What a nanobody needs to bind a death-on-curing family toxin

The surface covered by the nanobody comprised a helical face near the target's N terminus, mixing acidic and hydrophobic side chains, and the aspartate- and tyrosine-rich C-terminal tail. The target was a Bacillaceae toxin of the death-on-curing family, from a type II toxin-antitoxin system. All structures and outcomes here came from computation, and none from experiment.

Target sequence: MKFEYLTYEDIIDIHDLALERYGGLQGHDKGCIEAKVAMPQEGFGDFEYYPRLFQKAAVYMYFITINHCFKDGNKRSGYLAASTFLNLNGYRIIVGNEELFNKCIEIADKKSRPILEDVEMWLEKYSEIYDYENDLDV

Starting nanobody: QVQLQESGGGLVQPGGSLRLSCIASGRTRLTDLVGWFRQVPGKERTFVSGISWRTDSTYYVNSVKGRFTISRDRAKNTVYLQMNSLKPEDTAVYYCAAINFVLEHYYWGQGTQVTVSS

In silico complex, binder last:
Amino acid sequence: MKFEYLTYEDIIDIHDLALERYGGLQGHDKGCIEAKVAMPQEGFGDFEYYPRLFQKAAVYMYFITINHCFKDGNKRSGYLAASTFLNLNGYRIIVGNEELFNKCIEIADKKSRPILEDVEMWLEKYSEIYDYENDLDV
Amino acid sequence: QVQLQESGGGLVQPGGSLRLSCIASGRTRLTDLVGWFRQVPGKERTFVSGISWRTDSTYYVNSVKGRFTISRDRAKNTVYLQMNSLKPEDTAVYYCAAINFVLEHYYWGQGTQVTVSS
């Protein structure tokens, strides 16, 4: 099964909209972002370091949050990237943005930082198959 | 960033037909749904019909089922709303919208007037 991945342009678009909604200063390191774009598909030969869907979502969330590729909005971009990746692959996260942001605060704090597997399990627990009908009031 | 341009509105008699078009330009890859909303003066915009950008699944409010048909032309990046059996109650400004539900972001066109009267 092939997953639909975020592109560099997708991550920049996500960040632009996050800043529009939550504020902050523009600016990023392009090479840093390109590395985050590549990371969910990294591996050796046919072996993938991150083979599972929710593991890949956690990779976006975790490393965009902590690697500071953006001047502002790293936490927001981290969880919105994970949410967008899951949505492209037929899932939605069922907890709100405040809970997602708080999870990114935990990830960013070296003293309380969960391991990647904990973030994967958390995302899977709070995700479900997506249907637009609930969003359209039809 | 997504830009939308509607066309095809006008004046038509009850029972008549109109076809609305919406050309989407810019980066639409993260768009979940493109569709149509309508607004009567003094009221909020309400959903009419939409098509999933990922699956081509179609959605309709009950009052238009069987009368309106939404479709898209992938090559032209255009969404169409074929409106048949029009009623005076369908009179409104029709807006094209491109929606990202994750980011809770709506891009809107300028609107096109549809008037159904004798």
């Amino acid at each position: 099964m092939k997953f639909e991945y975020l592109t560099y342009e997708d991550i920049i678009d996500i960040h632009d909209l996050a800043l529009e909604r939550y504020g902050g200063l523009q600016g990023h390191d392009k090479g840093c972002i390109e590395a985050k774009v590549a990371m969910p598909q990294e591996g050796f030969g046919d072996f993938e370091y991150y083979p599972r869907l929710f593991q890949k979502a956690a990779v976006y969330m975790y490393f965009i949050t902590i690697n500071h590729c953006f001047k502002d909005g790293n936490k927001r971009s981290g969880y919105l990237a994970a949410s967008t990746f899951l949505n492209l692959n037929g899932y939605r996260i069922i907890v709100g943005n405040e809970e997602l942001f708080n999870k990114c605060i935990e990830i960013a704090d070296k003293k309380s930082r969960p391991i990647l597997e904990d973030v994967e399990m958390w995302l899977e627990k709070y995700s479900e198959i997506y249907d637009y009908e609930n969003d359209l009031d039809v | 960033q997504v830009q939308l341009q509607e066309s095809g509105g006008g004046l038509v008699q009850p029972g008549g037909s109109l076809r609305l078009s919406c050309i989407a330009s810019g980066r639409t890859r993260l768009t979940d749904l493109v569709g149509w909303f309508r607004q009567v003066p003094g009221k909020e915009r309400t959903f009419v019909s939409g098509i999933s950008w990922r699956t081509d699944s179609t959605y309709y409010v009950n009052s238009v089922k069987g009368r309106f048909t939404i479709s898209r032309d992938r090559a032209k990046n255009t969404v169409y709303l074929q409106m048949n059996s029009l009623k005076p109650e369908d009179t409104a400004v029709y807006y094209c919208a491109a929606i990202n539900f994750v980011l809770e972001h709506y891009y809107w066109g300028q609107g096109t007037q549809v008037t159904v009267s004798s």

Numbering runs sequentially along each chain and follows no antibody scheme. Every edit was made in the nanobody, on the best design so far, called the current lead.

1. Carrying arginine in place of Phe101, the modelled complex appeared far less stable than the current lead. This CDR3 ring had lain against target Tyr132, Asp135 and Leu136. Arginine lost Asp135 despite their opposite charges, and binder Asp32 and Ser52 stopped resting on Tyr132. The site seemed to prefer a nonpolar group.

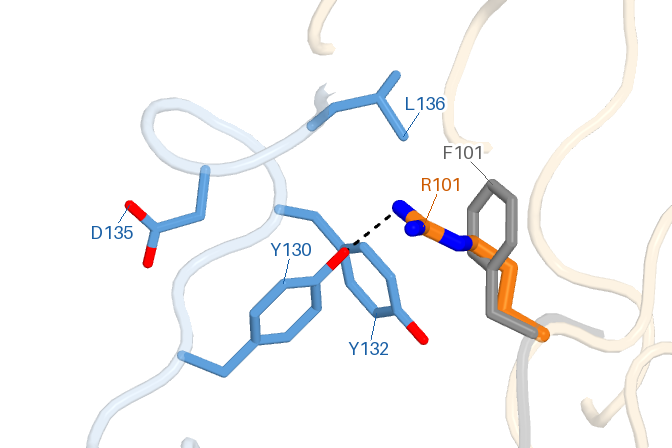
Arginine in place of Phe101 near target Tyr130, Tyr132, Asp135 and Leu136, with the old side chain gray, the new one orange and target residues blue. These views use one predicted model apiece and draw its polar contacts as dashes; only those that persist from model to model count as bonds in the text.

2. For the mutant with glycine in place of Ser52, the predicted verdict was an improved binder, and it became the current lead. The CDR2 serine had rested on target Tyr132, which glycine only grazed, while binder Leu30 gained target Leu88. Removing the side chain may have let the loops settle more closely.

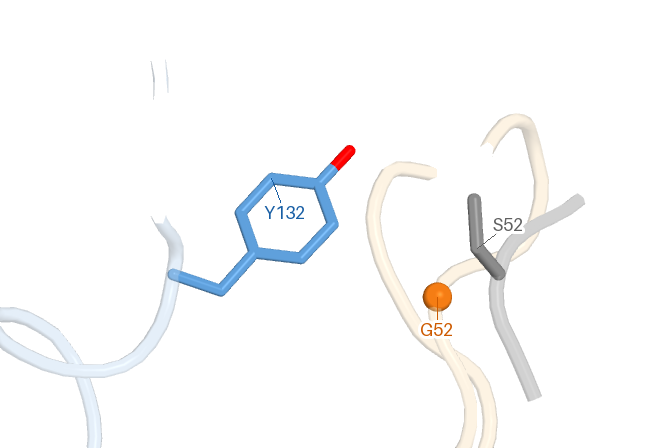
Glycine in place of Ser52, beside target Tyr132.

3. Histidine in place of Asn100 was predicted to come out far behind the current lead. The asparagine had no lasting target contact, and the mutant could not be placed reliably, so contacts offered no explanation. Perhaps the ring disturbed the shape of CDR3.

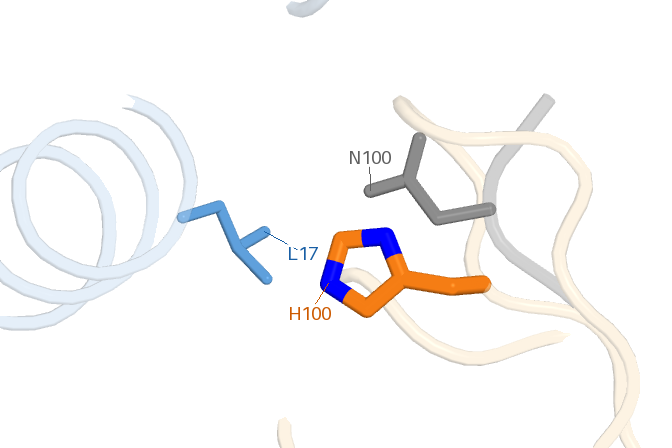
Histidine in place of Asn100, with target Leu17.

4. With threonine in place of Glu104, predicted binding appeared essentially unaffected, and the edit was not kept. The CDR3 glutamate had formed a salt bridge with target Arg21, which threonine scarcely reached. That ion pair evidently added little, as is common where water competes for the charges.

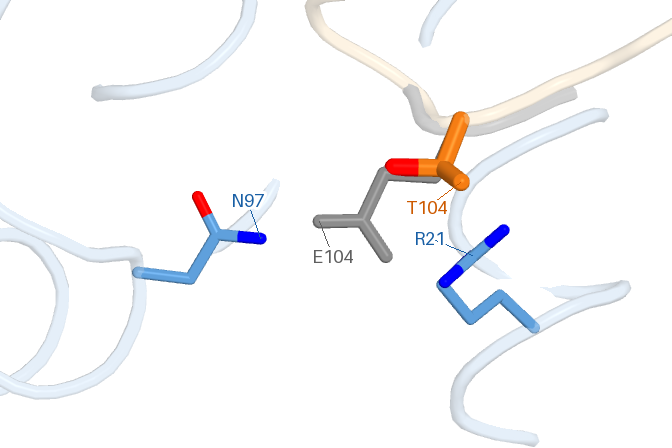
Threonine in place of Glu104, with target Arg21 and Asn97.

5. Carrying methionine in place of Phe101, the modelled complex appeared about as stable as the current lead, which stayed. Methionine kept target Tyr132 but lost Asp135 and Leu136, while binder Asp32 gained a hydrogen bond to Tyr132. Unlike arginine, a sizeable nonpolar chain seemed an adequate substitute for the ring.

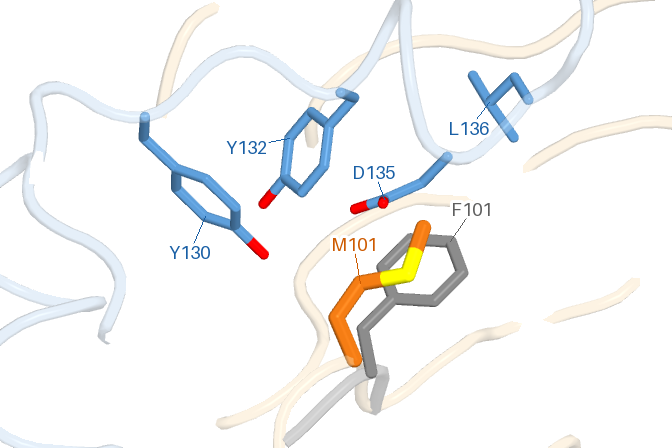
Methionine in place of Phe101, with target Tyr130, Tyr132, Asp135 and Leu136.

6. For arginine in place of Asp32 together with glutamate in place of Asp56, the computed verdict was a better binder, and both edits entered the current lead. In CDR1, Asp32 had hydrogen-bonded to target Asn87 and Tyr132; arginine instead made a salt bridge and a hydrogen bond with target Asp135. Position 56 in CDR2 had no steady contact before or after, while binder Arg54 gained a salt bridge to target Glu4. Removing a negative charge beside the acidic tail plausibly helped, but this mutant could not separate the edits.

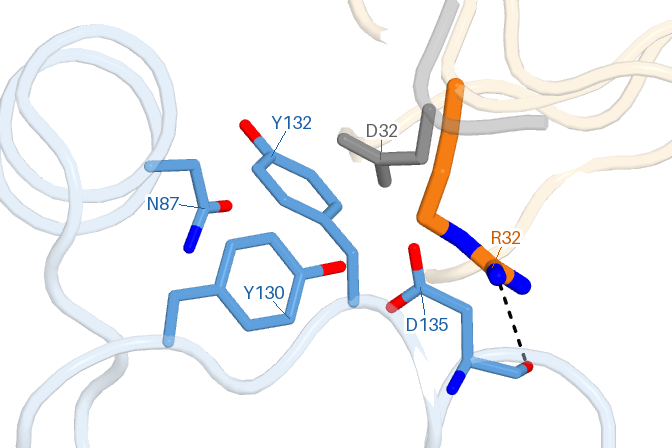
Arginine in place of Asp32, with target Asn87, Tyr130, Tyr132 and Asp135.

7. Tryptophan in place of Leu30, combined with glutamate in place of Leu103, was expected to fall far behind the current lead. Leu30 in CDR1 had nestled among target Asp10, Ile14, Thr84 and Leu88, and Leu103 in CDR3 against target Arg21, Tyr22 and Leu80. The mutant had no trustworthy docked arrangement. Excess bulk at the first site, charge at the second, or both could have been responsible.

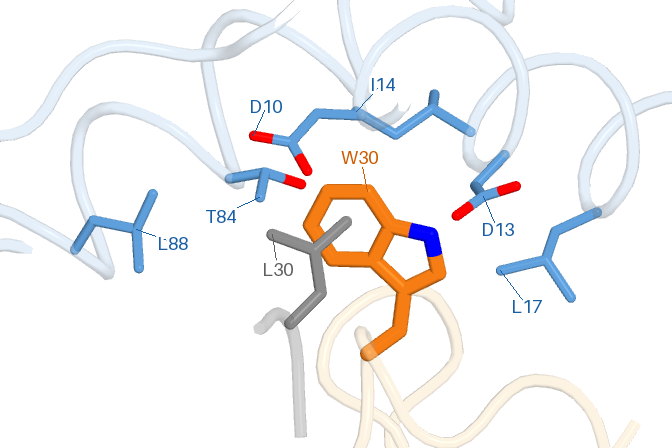
Tryptophan in place of Leu30, with target Asp10, Ile14, Thr84 and Leu88.

8. In the presence of serine in place of Phe101, predicted binding appeared diminished. The ring had by then come to lie against target Asn87 and Tyr130, whereas serine only brushed its neighbours, and binder Arg32 lost its salt bridge to target Asp135. Together with arginine and methionine, this suggested a need for both bulk and nonpolar character.

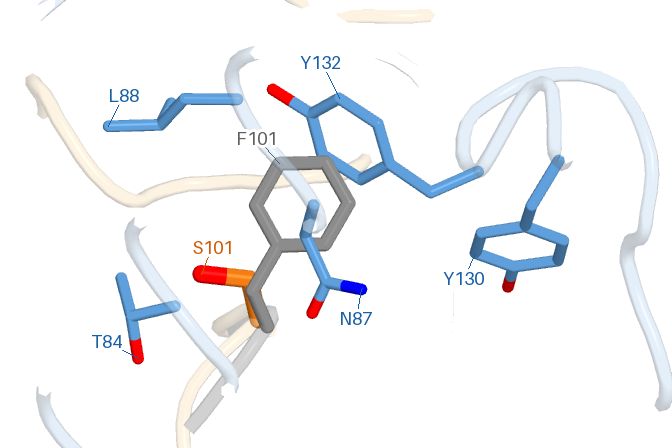
Serine in place of Phe101, with target Thr84, Asn87, Tyr130 and Tyr132.

9. Carrying leucine in place of Tyr107, the modelled complex appeared much less stable than the current lead. The tyrosine had only skimmed target Leu17, and leucine made no lasting contact. Yet the nanobody moved, and its Arg29 lost bonds to target Glu4 and Tyr5. The tyrosine may have been bracing CDR3 from within the binder.

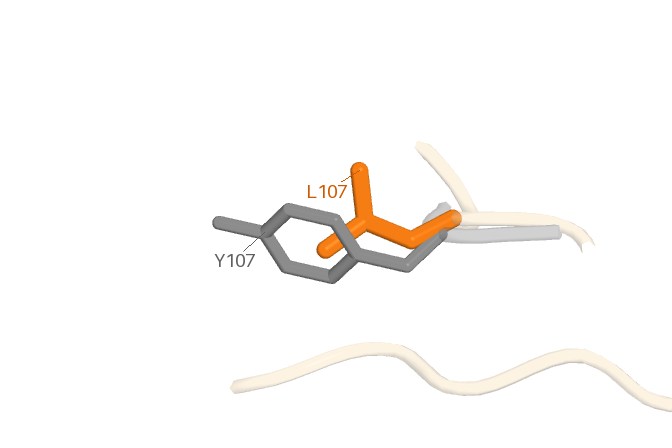
Leucine in place of Tyr107, with the old binder laid onto the new pose.

10. For tyrosine in place of Arg32, the predicted verdict was an equivalent binder, and arginine stayed. The bonds to target Asp135 gave way to contact with target Tyr132, and binder Thr55 gained a hydrogen bond to target Glu133. A positive charge here was apparently optional.

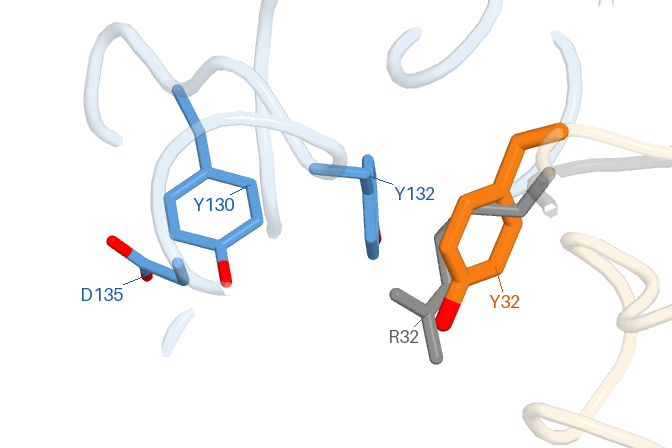
Tyrosine in place of Arg32, with target Tyr130, Tyr132 and Asp135.

11. Proline in place of Tyr59 was predicted to come out ahead of the current lead, and replaced it. This CDR2 position kept its contact with target Leu136 but gave up a hydrogen bond to the backbone of target Tyr132. Binder Arg32 traded its salt bridge for hydrogen bonds to the backbone of target Asn134 and Asp137, and binder Leu33 gained target Asp135. The compact ring may have left the tail room to lie more favorably.

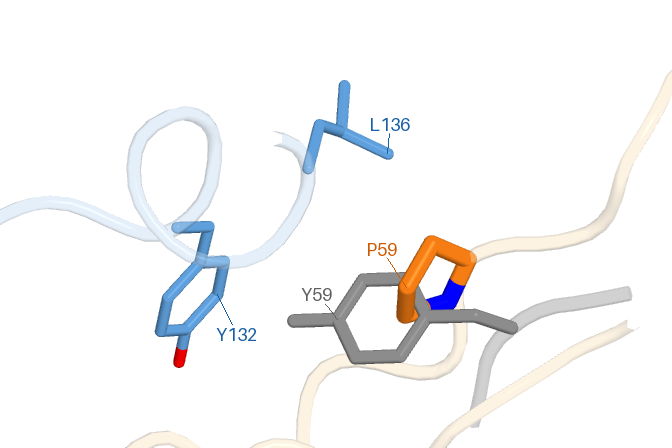
Proline in place of Tyr59, with target Tyr132 and Leu136.

12. With isoleucine in place of Arg29, computed binding appeared greatly diminished. This CDR1 arginine had formed salt bridges with target Glu4 and Asp10 and a hydrogen bond to the backbone of target Tyr5. Isoleucine could make none of these and merely leaned on Asp10. The nanobody shifted, suggesting that it had lost an anchor.

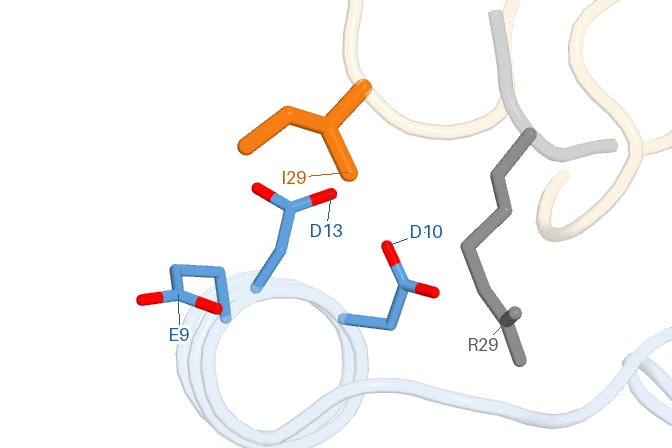
Isoleucine in place of Arg29 near target Glu9, Asp10 and Asp13, with the old binder laid onto the new pose.

13. Carrying isoleucine in place of Tyr107, the modelled complex appeared far less stable than the current lead. As with leucine, the faint contact with target Leu17 vanished, the nanobody moved, and its Arg29 let go of target Glu4 and Tyr5. New salt bridges from binder Arg27 to target Asp16 and Glu20 did not compensate. Hydrophobicity alone apparently could not replace the tyrosine.

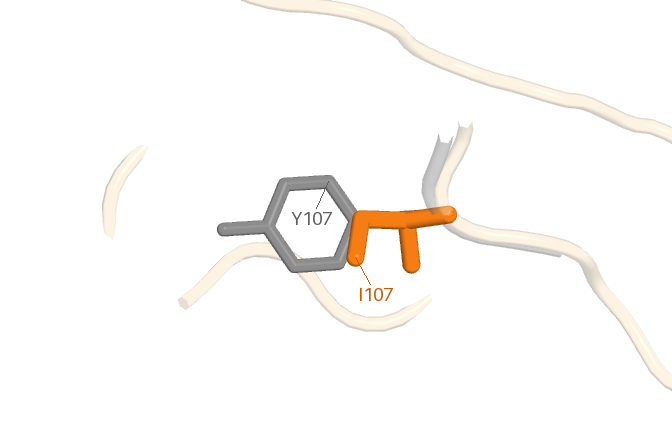
Isoleucine in place of Tyr107, with the old binder laid onto the new pose.

14. For lysine in place of Arg29 together with alanine in place of Leu103, the predicted verdict was a severely impaired binder. Lysine held target Asp10 and Tyr5 but missed Glu4, perhaps because its amine spans less than a guanidinium group. Alanine kept the main-chain hydrogen bond to target Arg21 but lost side-chain contact with Arg21, Tyr22 and Leu80. Either loss might have been decisive.

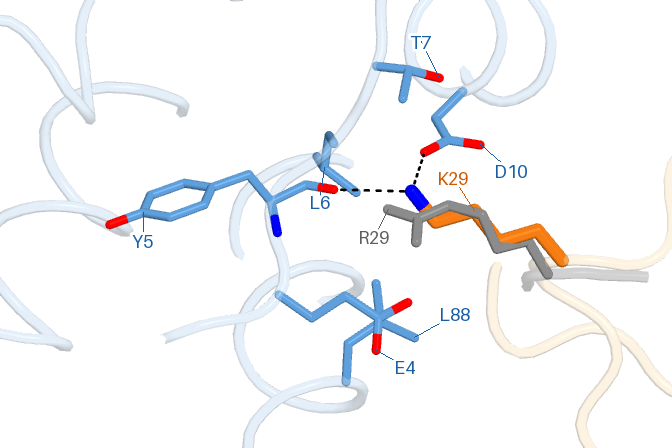
Lysine in place of Arg29, with target Glu4, Tyr5 and Asp10.

15. Aspartate in place of Arg32, restoring the starting residue, was expected to finish far behind the current lead. It still touched target Tyr130 and hydrogen-bonded to it, but the bonds to the backbone of target Asn134 and Asp137 disappeared and the nanobody shifted. Since neutral tyrosine had been tolerated earlier, repulsion from the acidic tail or insufficient reach seemed the likely cause.

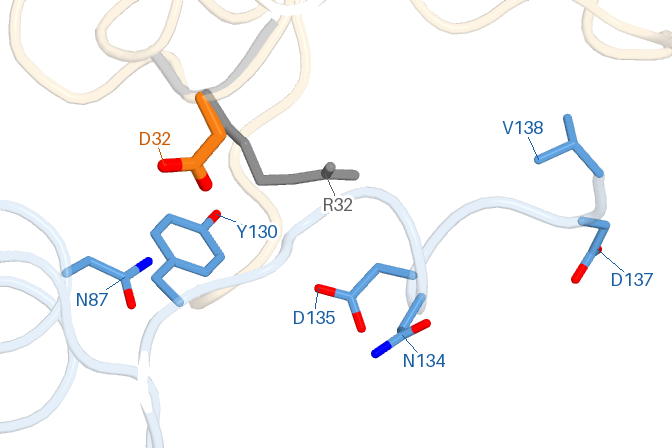
Aspartate in place of Arg32, with target Tyr130, Asn134, Asp135 and Asp137.

16. In the presence of asparagine in place of Ser57, predicted binding appeared much the same, and serine was retained. Both small polar side chains at this CDR2 position touched target Tyr132 and hydrogen-bonded to target Asp135, so they seemed interchangeable.

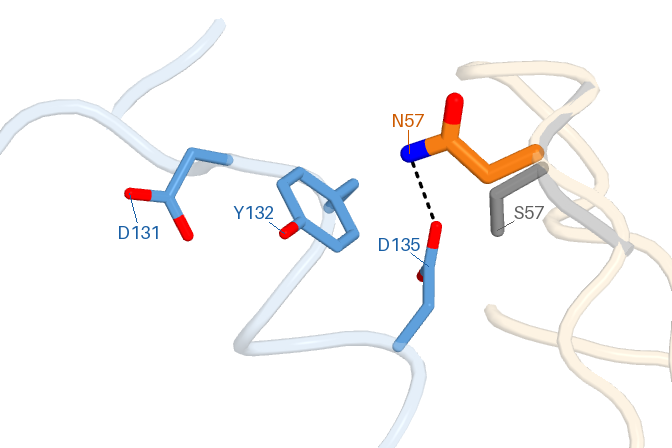
Asparagine in place of Ser57, with target Asp131, Tyr132 and Asp135.

17. Carrying isoleucine in place of Leu33, the modelled complex appeared much less stable than the current lead. This CDR1 residue exchanged target Asp135 for Glu133 and Leu136, the nanobody moved, and its Arg32 lost hold of target Tyr130, Asn134 and Asp137. Branching next to the backbone may have distorted the loop.

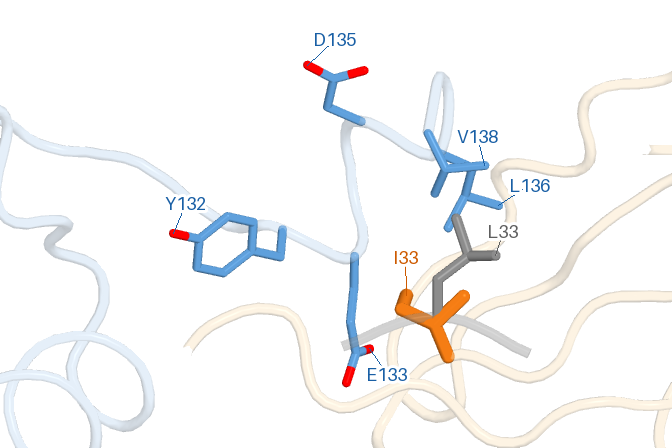
Isoleucine in place of Leu33, with target Glu133, Asp135 and Leu136.

The best design overall was mutant 11, carrying Gly52, Arg32, Glu56 and Pro59. It was predicted to bind far better than the starting nanobody, with a confidently modelled interface.

Final nanobody: QVQLQESGGGLVQPGGSLRLSCIASGRTRLTRLVGWFRQVPGKERTFVSGIGWRTESTPYVNSVKGRFTISRDRAKNTVYLQMNSLKPEDTAVYYCAAINFVLEHYYWGQGTQVTVSS

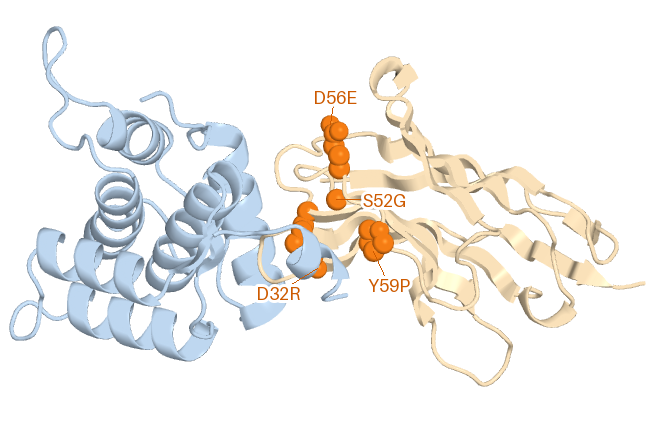
The whole final complex, with the target pale blue, the binder pale orange and the side chains that differ from the start as orange spheres.

On the target's N-terminal side, the predictions favored arginine at binder position 29, bridging target Glu4 and Asp10. Binder Leu30 and Leu103 covered the helical face and seemed worth keeping, although each was changed only alongside another edit. Binder position 101, near target Asn87 and Tyr130, did best with a large nonpolar side chain, phenylalanine or methionine.

Along the target's tail, the predictions favored arginine or tyrosine at binder position 32, leucine at 33, glycine at 52, serine or asparagine at 57 and proline at 59. The salt bridge from binder position 104 appeared dispensable. They argued against isoleucine at 29 or 33, aspartate at 32, and arginine or serine at 101. They also favored leaving binder Asn100 and Tyr107 alone, though these hardly touched the target.